# Minibinder design against 2-deoxy-D-gluconate 3-dehydrogenase

The starting design was a 68-residue minibinder that laid its first strand alongside a strand of its target, bacterial 2-deoxy-D-gluconate 3-dehydrogenase. All structures and outcomes here were computed, and none came from an assay.

Target sequence: MAEFGHIDILVNNAGLIRREDALAFSEKDWDDVMNLNIKSVFFMSQAAAKHFIAQGSGGKIINIASMLSFQGGIRVPSYTASKSAVMGVTRLLANEWAKHNINVNAIAPGYMGDQQYPAAARRRAA

Starting design: MREGKRRRFRVLVAFPVETKDGEEYILAVVFTVTGYPDDDSDRLSRAIIRTARAAKKEYLRRDRKRLQ

This is the structural model for those sequences.
Amino acid sequence: MAEFGHIDILVNNAGLIRREDALAFSEKDWDDVMNLNIKSVFFMSQAAAKHFIAQGSGGKIINIASMLSFQGGIRVPSYTASKSAVMGVTRLLANEWAKHNINVNAIAPGYMGDQQYPAAARRRAA
Amino acid sequence: MREGKRRRFRVLVAFPVETKDGEEYILAVVFTVTGYPDDDSDRLSRAIIRTARAAKKEYLRRDRKRLQ
């Protein structure tokens, strides 16, 4: 974190998905997804918050959510668990770090709040 | 009419990348975004999302070169 100098905003954009029947889901795939999608999000957020506090200027953390986090889908047990955990951690950290002027939010880019279409002609949104 | 209130925000974007061996790790990149400190989150959020996508796109271009 110190190598980056002054930082105002952290964006956590992790989203590893491993697909397999729940009855056959391996511990390796489980650990890989949990490590990337929730463990790294928490510890990146922790490091950024320590940096924000040292700066004395507050900060913002934006966690990228997915619409799949509430639907669950099929054959994505670790992804579903990790994205549910991210929502819980987001609420916890928003509450706990408010006294440090650190905002923690989740945003689902799939609803495209800024009209960011992957391709201009992808259906013309018609 | 206050034109001097814009600020530079330094944004650290963390996103997953994959090596040739299939190992995945988090890459963090710093970008600068100009905006108003108390602006609606829409404008700042759009700039942040655009920056994050550009960083990911540029990384994917470089990774494609490394596939050789």
């Amino acid at each position: 974190m110190a190598e980056f100098g002054h930082i105002d905003i952290l964006v956590n954009n992790a989203g590893l998905i491993r697909r397999e029947d729940a009855l056959a889901f391996s511990e390796k795939d489980w650990d890989d997804v949990m490590n990337l999608n929730i463990k790294s999000v928490f510890f990146m957020s922790q490091a950024a918050a320590k940096h924000f506090i040292a700066q004395g200027s507050g900060g913002k953390i934006i966690n990228i959510a997915s619409m799949l986090s509430f639907q669950g889908g099929i054959r994505v047990p670790s992804y579903t668990a990790s994205k549910s955990a991210v929502m819980g951690v987001t609420r916890l950290l928003a509450n706990e770090w408010a006294k440090h002027n650190i905002n923690v939010n989740a945003i689902a880019p799939g609803y495209m709040g800024d009209q960011q279409y992957p391709a201009a002609a992808r259906r013309r949104a018609a | 009419m206050r034109e001097g209130k814009r600020r530079r925000f330094r944004v650290l974007v963390a996103f997953p990348v994959e090596t040739k061996d299939g190992e995945e790790y988090i890459l963090a990149v710093v970008f600068t975004v100009t905006g108003y400190p108390d602006d609606d989150s829409d404008r700042l959020s759009r700039a942040i999302i655009r920056t994050a996508r550009a960083a990911k796109k540029e990384y994917l271009r470089r990774d494609r070169k490394r596939l050789q």

Binder Arg10, Leu12 and Ala14 made backbone hydrogen bonds along the target's Asp8 to Asn13 stretch, and the Leu12 side chain nestled among target Met1, Phe4, Ile7 and Leu10. The binder's second strand reached target Phe4, Leu16 and Leu36, while its helix rested against target Ile9 and Ile62. Below, residues belong to the binder unless assigned to the target.

1. Introduced into the starting design, E24P/R53L was a predicted improvement for binding. On the second strand, Pro24 kept the glutamate's contacts with target Leu16 and Leu36 and added target Asp32. In the helix, Arg53 had only grazed target Pro109 and Met112, whereas Leu53 settled against that proline as the pose shifted. Shedding charge beside nonpolar surfaces may have helped, though neither change was tested alone. Both were carried forward.

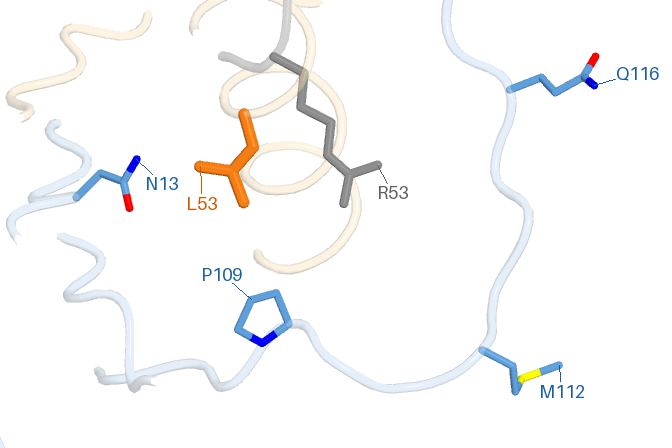
R53L near target Pro109 and Met112, with the old side chain gray, the new one orange and target residues blue. Only one of the repeated predictions is pictured each time, with dashes for its possible hydrogen bonds; some don't hold up in repeat predictions, and the text doesn't count them.

2. After F15N, the computed affinity for the target was about the same. Phe15, on the first strand, had leaned on target Asn13, and Asn15 hydrogen-bonded to it instead. The pose shifted, bringing Ala28 against target Phe4 but costing Pro24 and Ile26 some contacts, so gains and losses may have cancelled. The change was not kept.

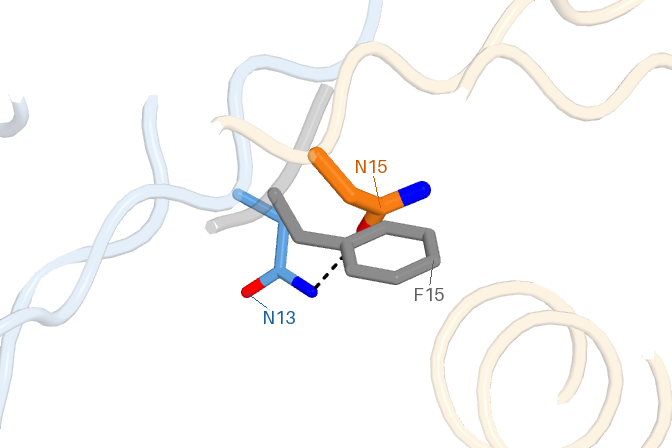
F15N beside target Asn13.

3. The mutant bearing F15Y/I49W was predicted to stick to the target worse than the running best. Tyr15 touched target Asn13 as phenylalanine had. In the helix, Trp49 kept the isoleucine's contacts with target Ile64 and Ile107 but traded target Ile62 for Pro109, and the pose moved. The indole may have been too bulky, but its effect was not isolated. Both changes were dropped.

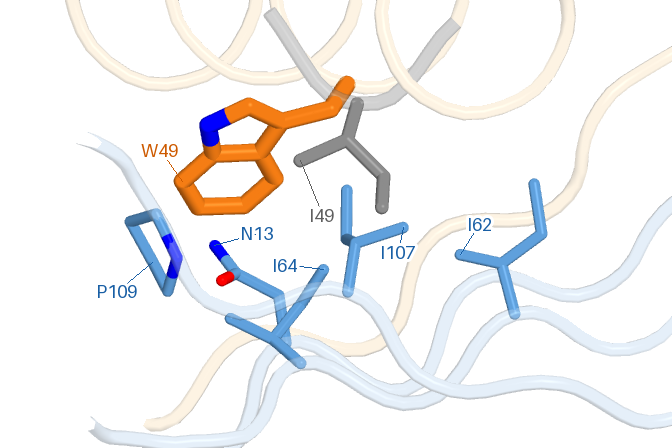
I49W among target Ile62, Ile64, Ile107 and Pro109.

4. With A14K included, the binder was expected to underperform the running best. Lys14 retained the alanine's backbone bonds and its contact with target Met44, while also reaching target Asn12 and hydrogen-bonding to target Ser40. However, the pose shifted and Pro24 left target Leu16, suggesting that the long, charged side chain fitted only at a cost. Ala14 stayed.

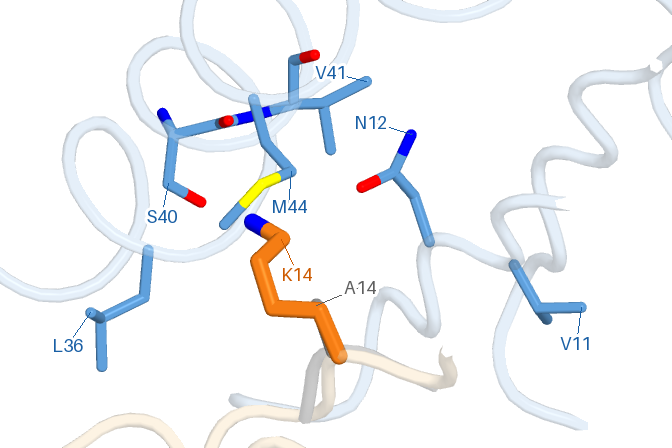
A14K near target Asn12, Ser40 and Met44.

5. Swapping in S45R left the design a stronger predicted binder of the target. Ser45, in the helix, had rested on target Ile107, which Arg45 merely brushed in a shifted pose. These contacts did not explain the gain. The mutant became the running best.

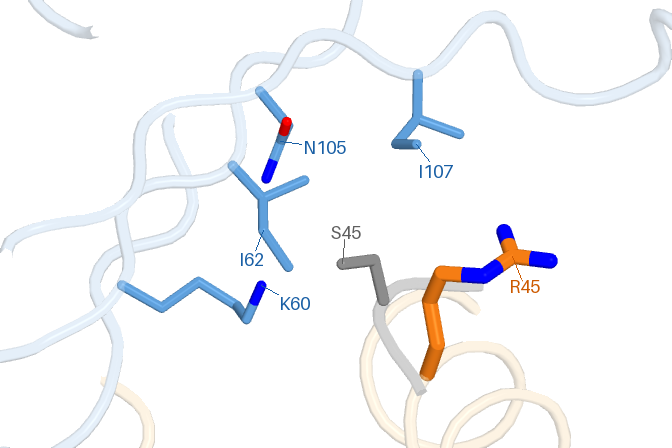
S45R near target Lys60, Ile62, Asn105 and Ile107.

6. Introduced into this binder, L53F was a setback for modelled binding. Phe53 kept the leucine's contact with target Pro109 and extended to target Asn13, which lost its hydrogen bond with the backbone of Ala52. The larger ring may have disrupted that bond, outweighing a new contact between Val13 and target Val11. Leu53 was retained.

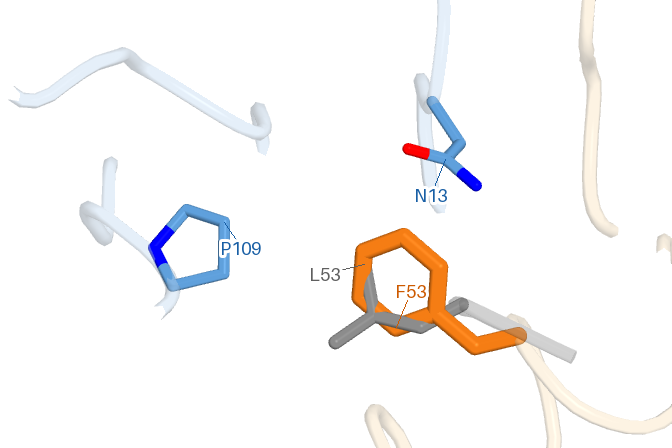
L53F beside target Asn13 and Pro109.

7. After P24V, the predicted affinity was lower. Proline had touched target Leu16, Asp32 and Leu36, but valine reached only the last of these. The ring's shape or its restraint on the backbone probably suited this patch better, and Pro24 stayed.

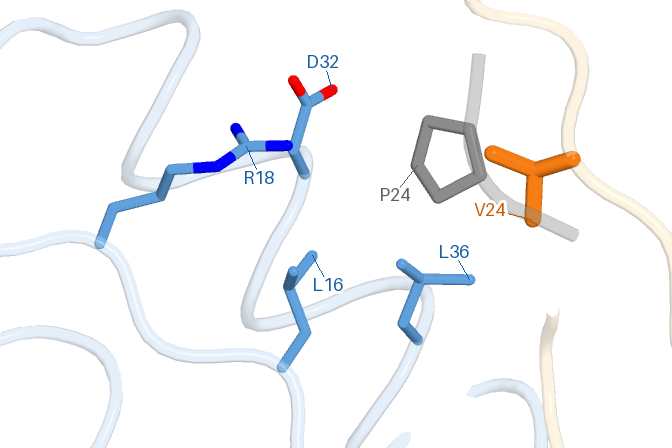
P24V near target Leu16, Asp32 and Leu36.

8. The binder bearing F9R was computed to hold the target less well than the running best. On the first strand, Arg9 lay against target Asp8 as phenylalanine had, but the pose shifted and Arg7 lost its salt bridge to that aspartate. The added positive charge seemed to disturb an existing ion pair without replacing it. The change was set aside.

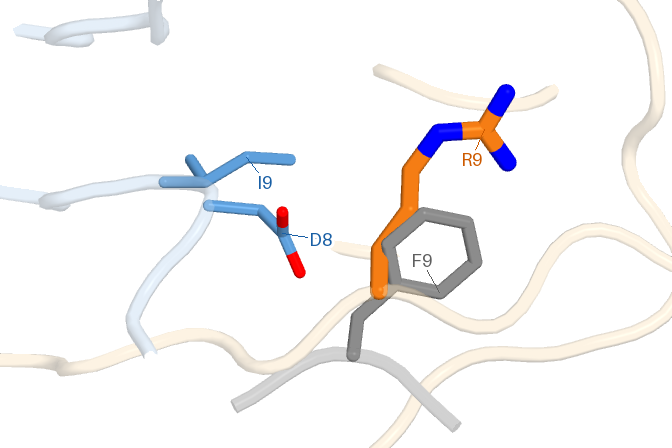
F9R beside target Asp8 and Ile9.

9. With V30R/I48T included, the binder was expected to fall far short of the running best. On the second strand, Arg30 kept the valine's contacts with target Phe4 and Ile7 and hydrogen-bonded to the Phe4 backbone. Arg10 lost its bonds to the backbone of target Phe4 and His6, suggesting competition between the arginines. In the helix, Thr48 still touched target Ile9, but Ala52 lost its bond to target Asn13. Neither change could be blamed alone, and neither was kept.

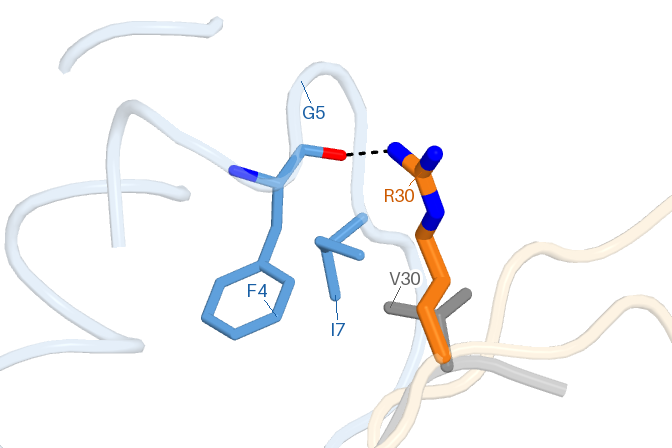
V30R near target Phe4, Gly5 and Ile7.

10. Swapping in S41D made the design a stronger binder in the predictions. Neither serine nor aspartate at this helix position touched the target steadily, and Arg10 lost a contact with target Ile7, so the contacts offered no explanation. Aspartate might have stabilized the helix or improved longer-range electrostatics. It was carried forward.

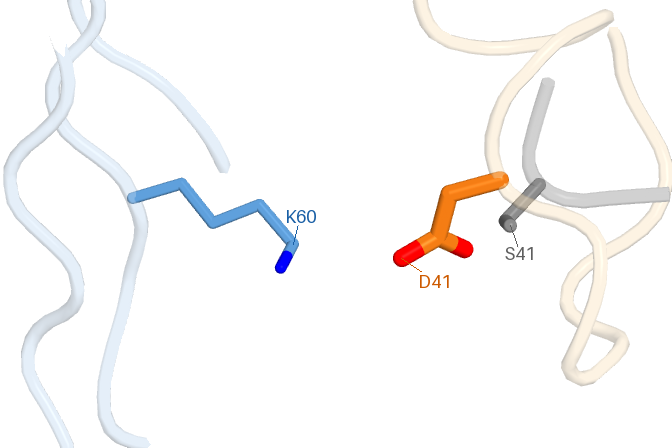
S41D with target Lys60.

11. Introduced into the new running best, F9R/Y36P was roughly neutral for predicted binding. Arg9 kept the contact with target Asp8 and added target Ile9, while Arg7 again lost its salt bridge. Position 36, in a loop, had no steady target contact as either tyrosine or proline. The pair was not adopted.

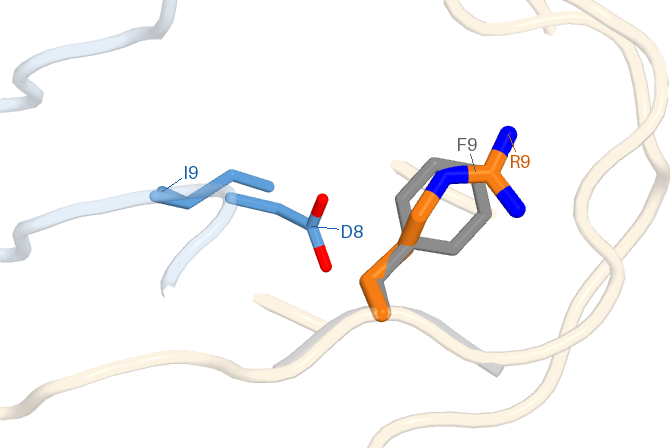
The F9R change of F9R/Y36P, beside target Asp8 and Ile9.

12. After V13L, the modelled affinity was lower. Val13, on the first strand, had only skimmed target Val11 and Asn13. Leu13 sat more fully against target Val11, but Ala52 lost its hold on both target residues and Ile49 left target Ile107. The longer side chain may have wedged the helix away, and Val13 stayed.

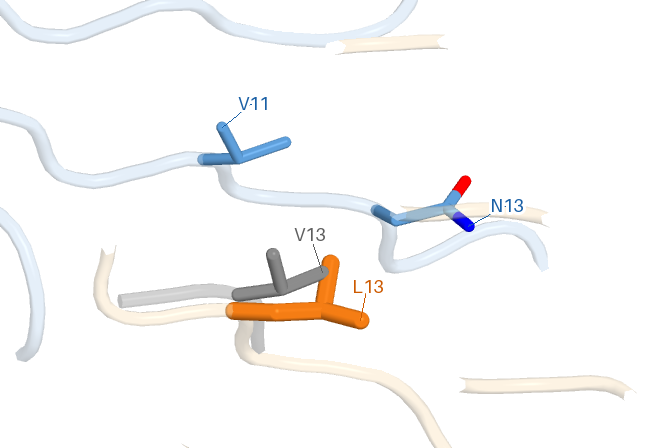
V13L beside target Val11 and Asn13.

13. The mutant bearing F9R alone, now with Asp41 present, was predicted to stick worse than the running best. Arg9 still touched target Asp8, and the Arg7 salt bridge vanished again. Relief of a like-charge approach between Glu23 and target Asp32 apparently did not compensate. Comparison with mutant 11 suggested that Y36P had offset the cost there. Phe9 remained.

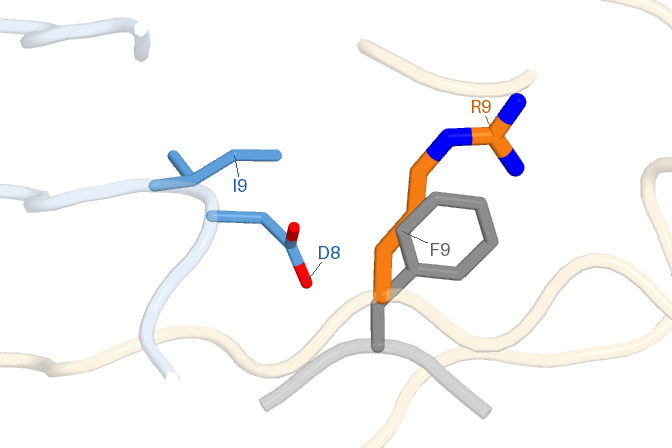
F9R with target Asp8 and Ile9.

14. As long as P24L was included, the binder was expected to trail the running best. Leu24 touched target Asp32 and Leu36 but not target Leu16, and neighbouring Glu23 lost both its salt bridge to target Lys28 and its closeness to target Asp32. As with valine, hydrophobicity seemed no substitute for proline's geometry. The change was dropped.

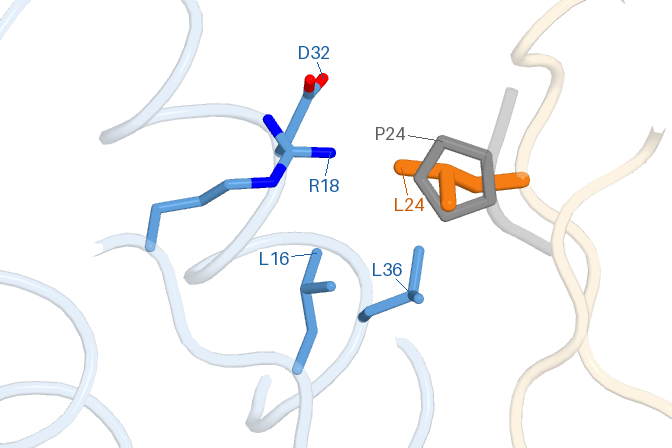
P24L near target Leu16, Asp32 and Leu36.

15. Swapping in K5R left an about equally good predicted binder. This loop position made no steady target contact before or after, and its positive charge was preserved, which probably explained the lack of effect. Lys5 stayed.

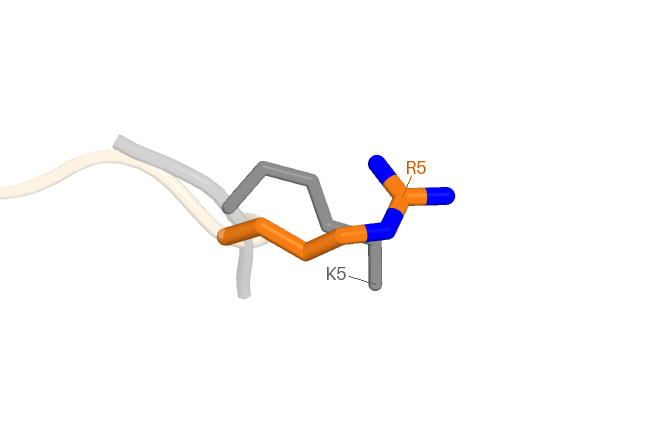
K5R, with no target residue close enough to be drawn.

16. Introduced together, V13L/V30R were a large setback for computed binding. Leu13 again pressed on target Val11, which Ala52 no longer touched. Arg30 bonded to the backbone of target Phe4, while Arg10 lost its bonds there and at target His6. Because V13L alone had cost less, V30R appeared to add a penalty of its own. Both were discarded.

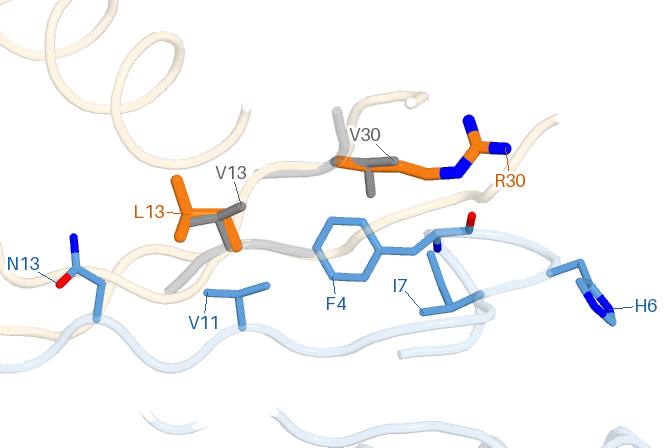
V30R and V13L with target Phe4, His6, Ile7, Val11 and Asn13.

17. After L12E, the predicted affinity was far lower. Leu12 had paired with the target strand and filled the hydrophobic patch of target Met1, Phe4, Ile7 and Leu10. With glutamate there, the binder could not be placed reliably on the target, probably because burying a carboxylate among nonpolar side chains is costly. Leu12 was retained.

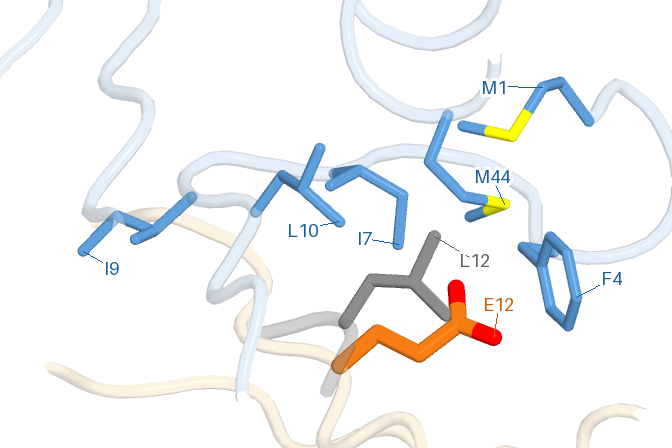
L12E laid onto the earlier design's pose, among target Met1, Phe4, Ile7 and Leu10.

18. The binder bearing V30R/I48T, this time alongside Asp41, was predicted to stick far worse than the running best. Thr48 kept the isoleucine's contact with target Ile9. Arg30 stayed against target Ile7 but exchanged packing against target Phe4 for a bond to its backbone. Arg10 and Ala52 lost the same hydrogen bonds as in mutant 9, a likely source of the penalty. Neither change was kept.

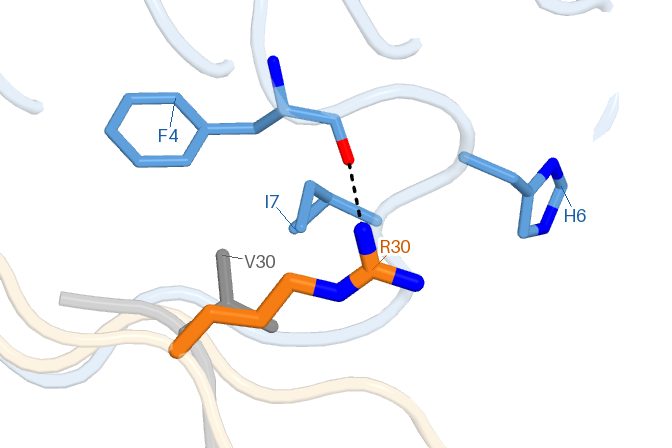
V30R near target Phe4, His6 and Ile7.

The best design overall was mutant 10, carrying E24P/S41D/S45R/R53L. It was predicted to bind far better than the start, with a confidently modelled interface.

Final design: MREGKRRRFRVLVAFPVETKDGEPYILAVVFTVTGYPDDDDDRLRRAIIRTALAAKKEYLRRDRKRLQ

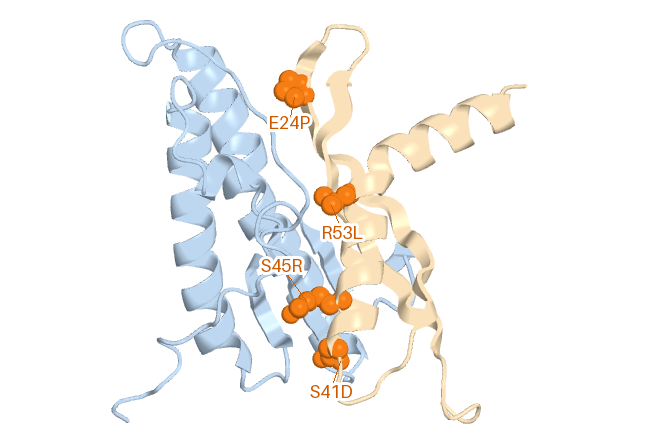
The whole final complex, with the target pale blue, the binder pale orange and side chains that differ from the start as orange spheres.

Against this target, the predictions favored a binder that paired with the target strand through Arg10, Leu12 and Ala14, with hydrophobic Leu12 in the patch around target Phe4 and small side chains at positions 13 and 14. Polar contacts flanked that anchor: Arg10 bonded to the backbone of target Phe4 and His6, and Arg7 formed a salt bridge with target Asp8. On the second strand, the predictions preferred proline at 24 and nonpolar valine at 30. In the helix, they favored aliphatic Ile48, Ile49 and Leu53 against target Ile9, Ile107 and Pro109. They also favored Asp41, which made no steady contact, and Arg45, which in the final model lay against target Ile107 and bonded to the backbone of target Asp114.

The predictions argued most strongly against glutamate at 12 and combinations containing arginine at 30. They also disfavored arginine at 9 on its own, lysine at 14, and extra bulk at 13, 53 and possibly 49. A new local contact often failed to help when established contacts were lost elsewhere.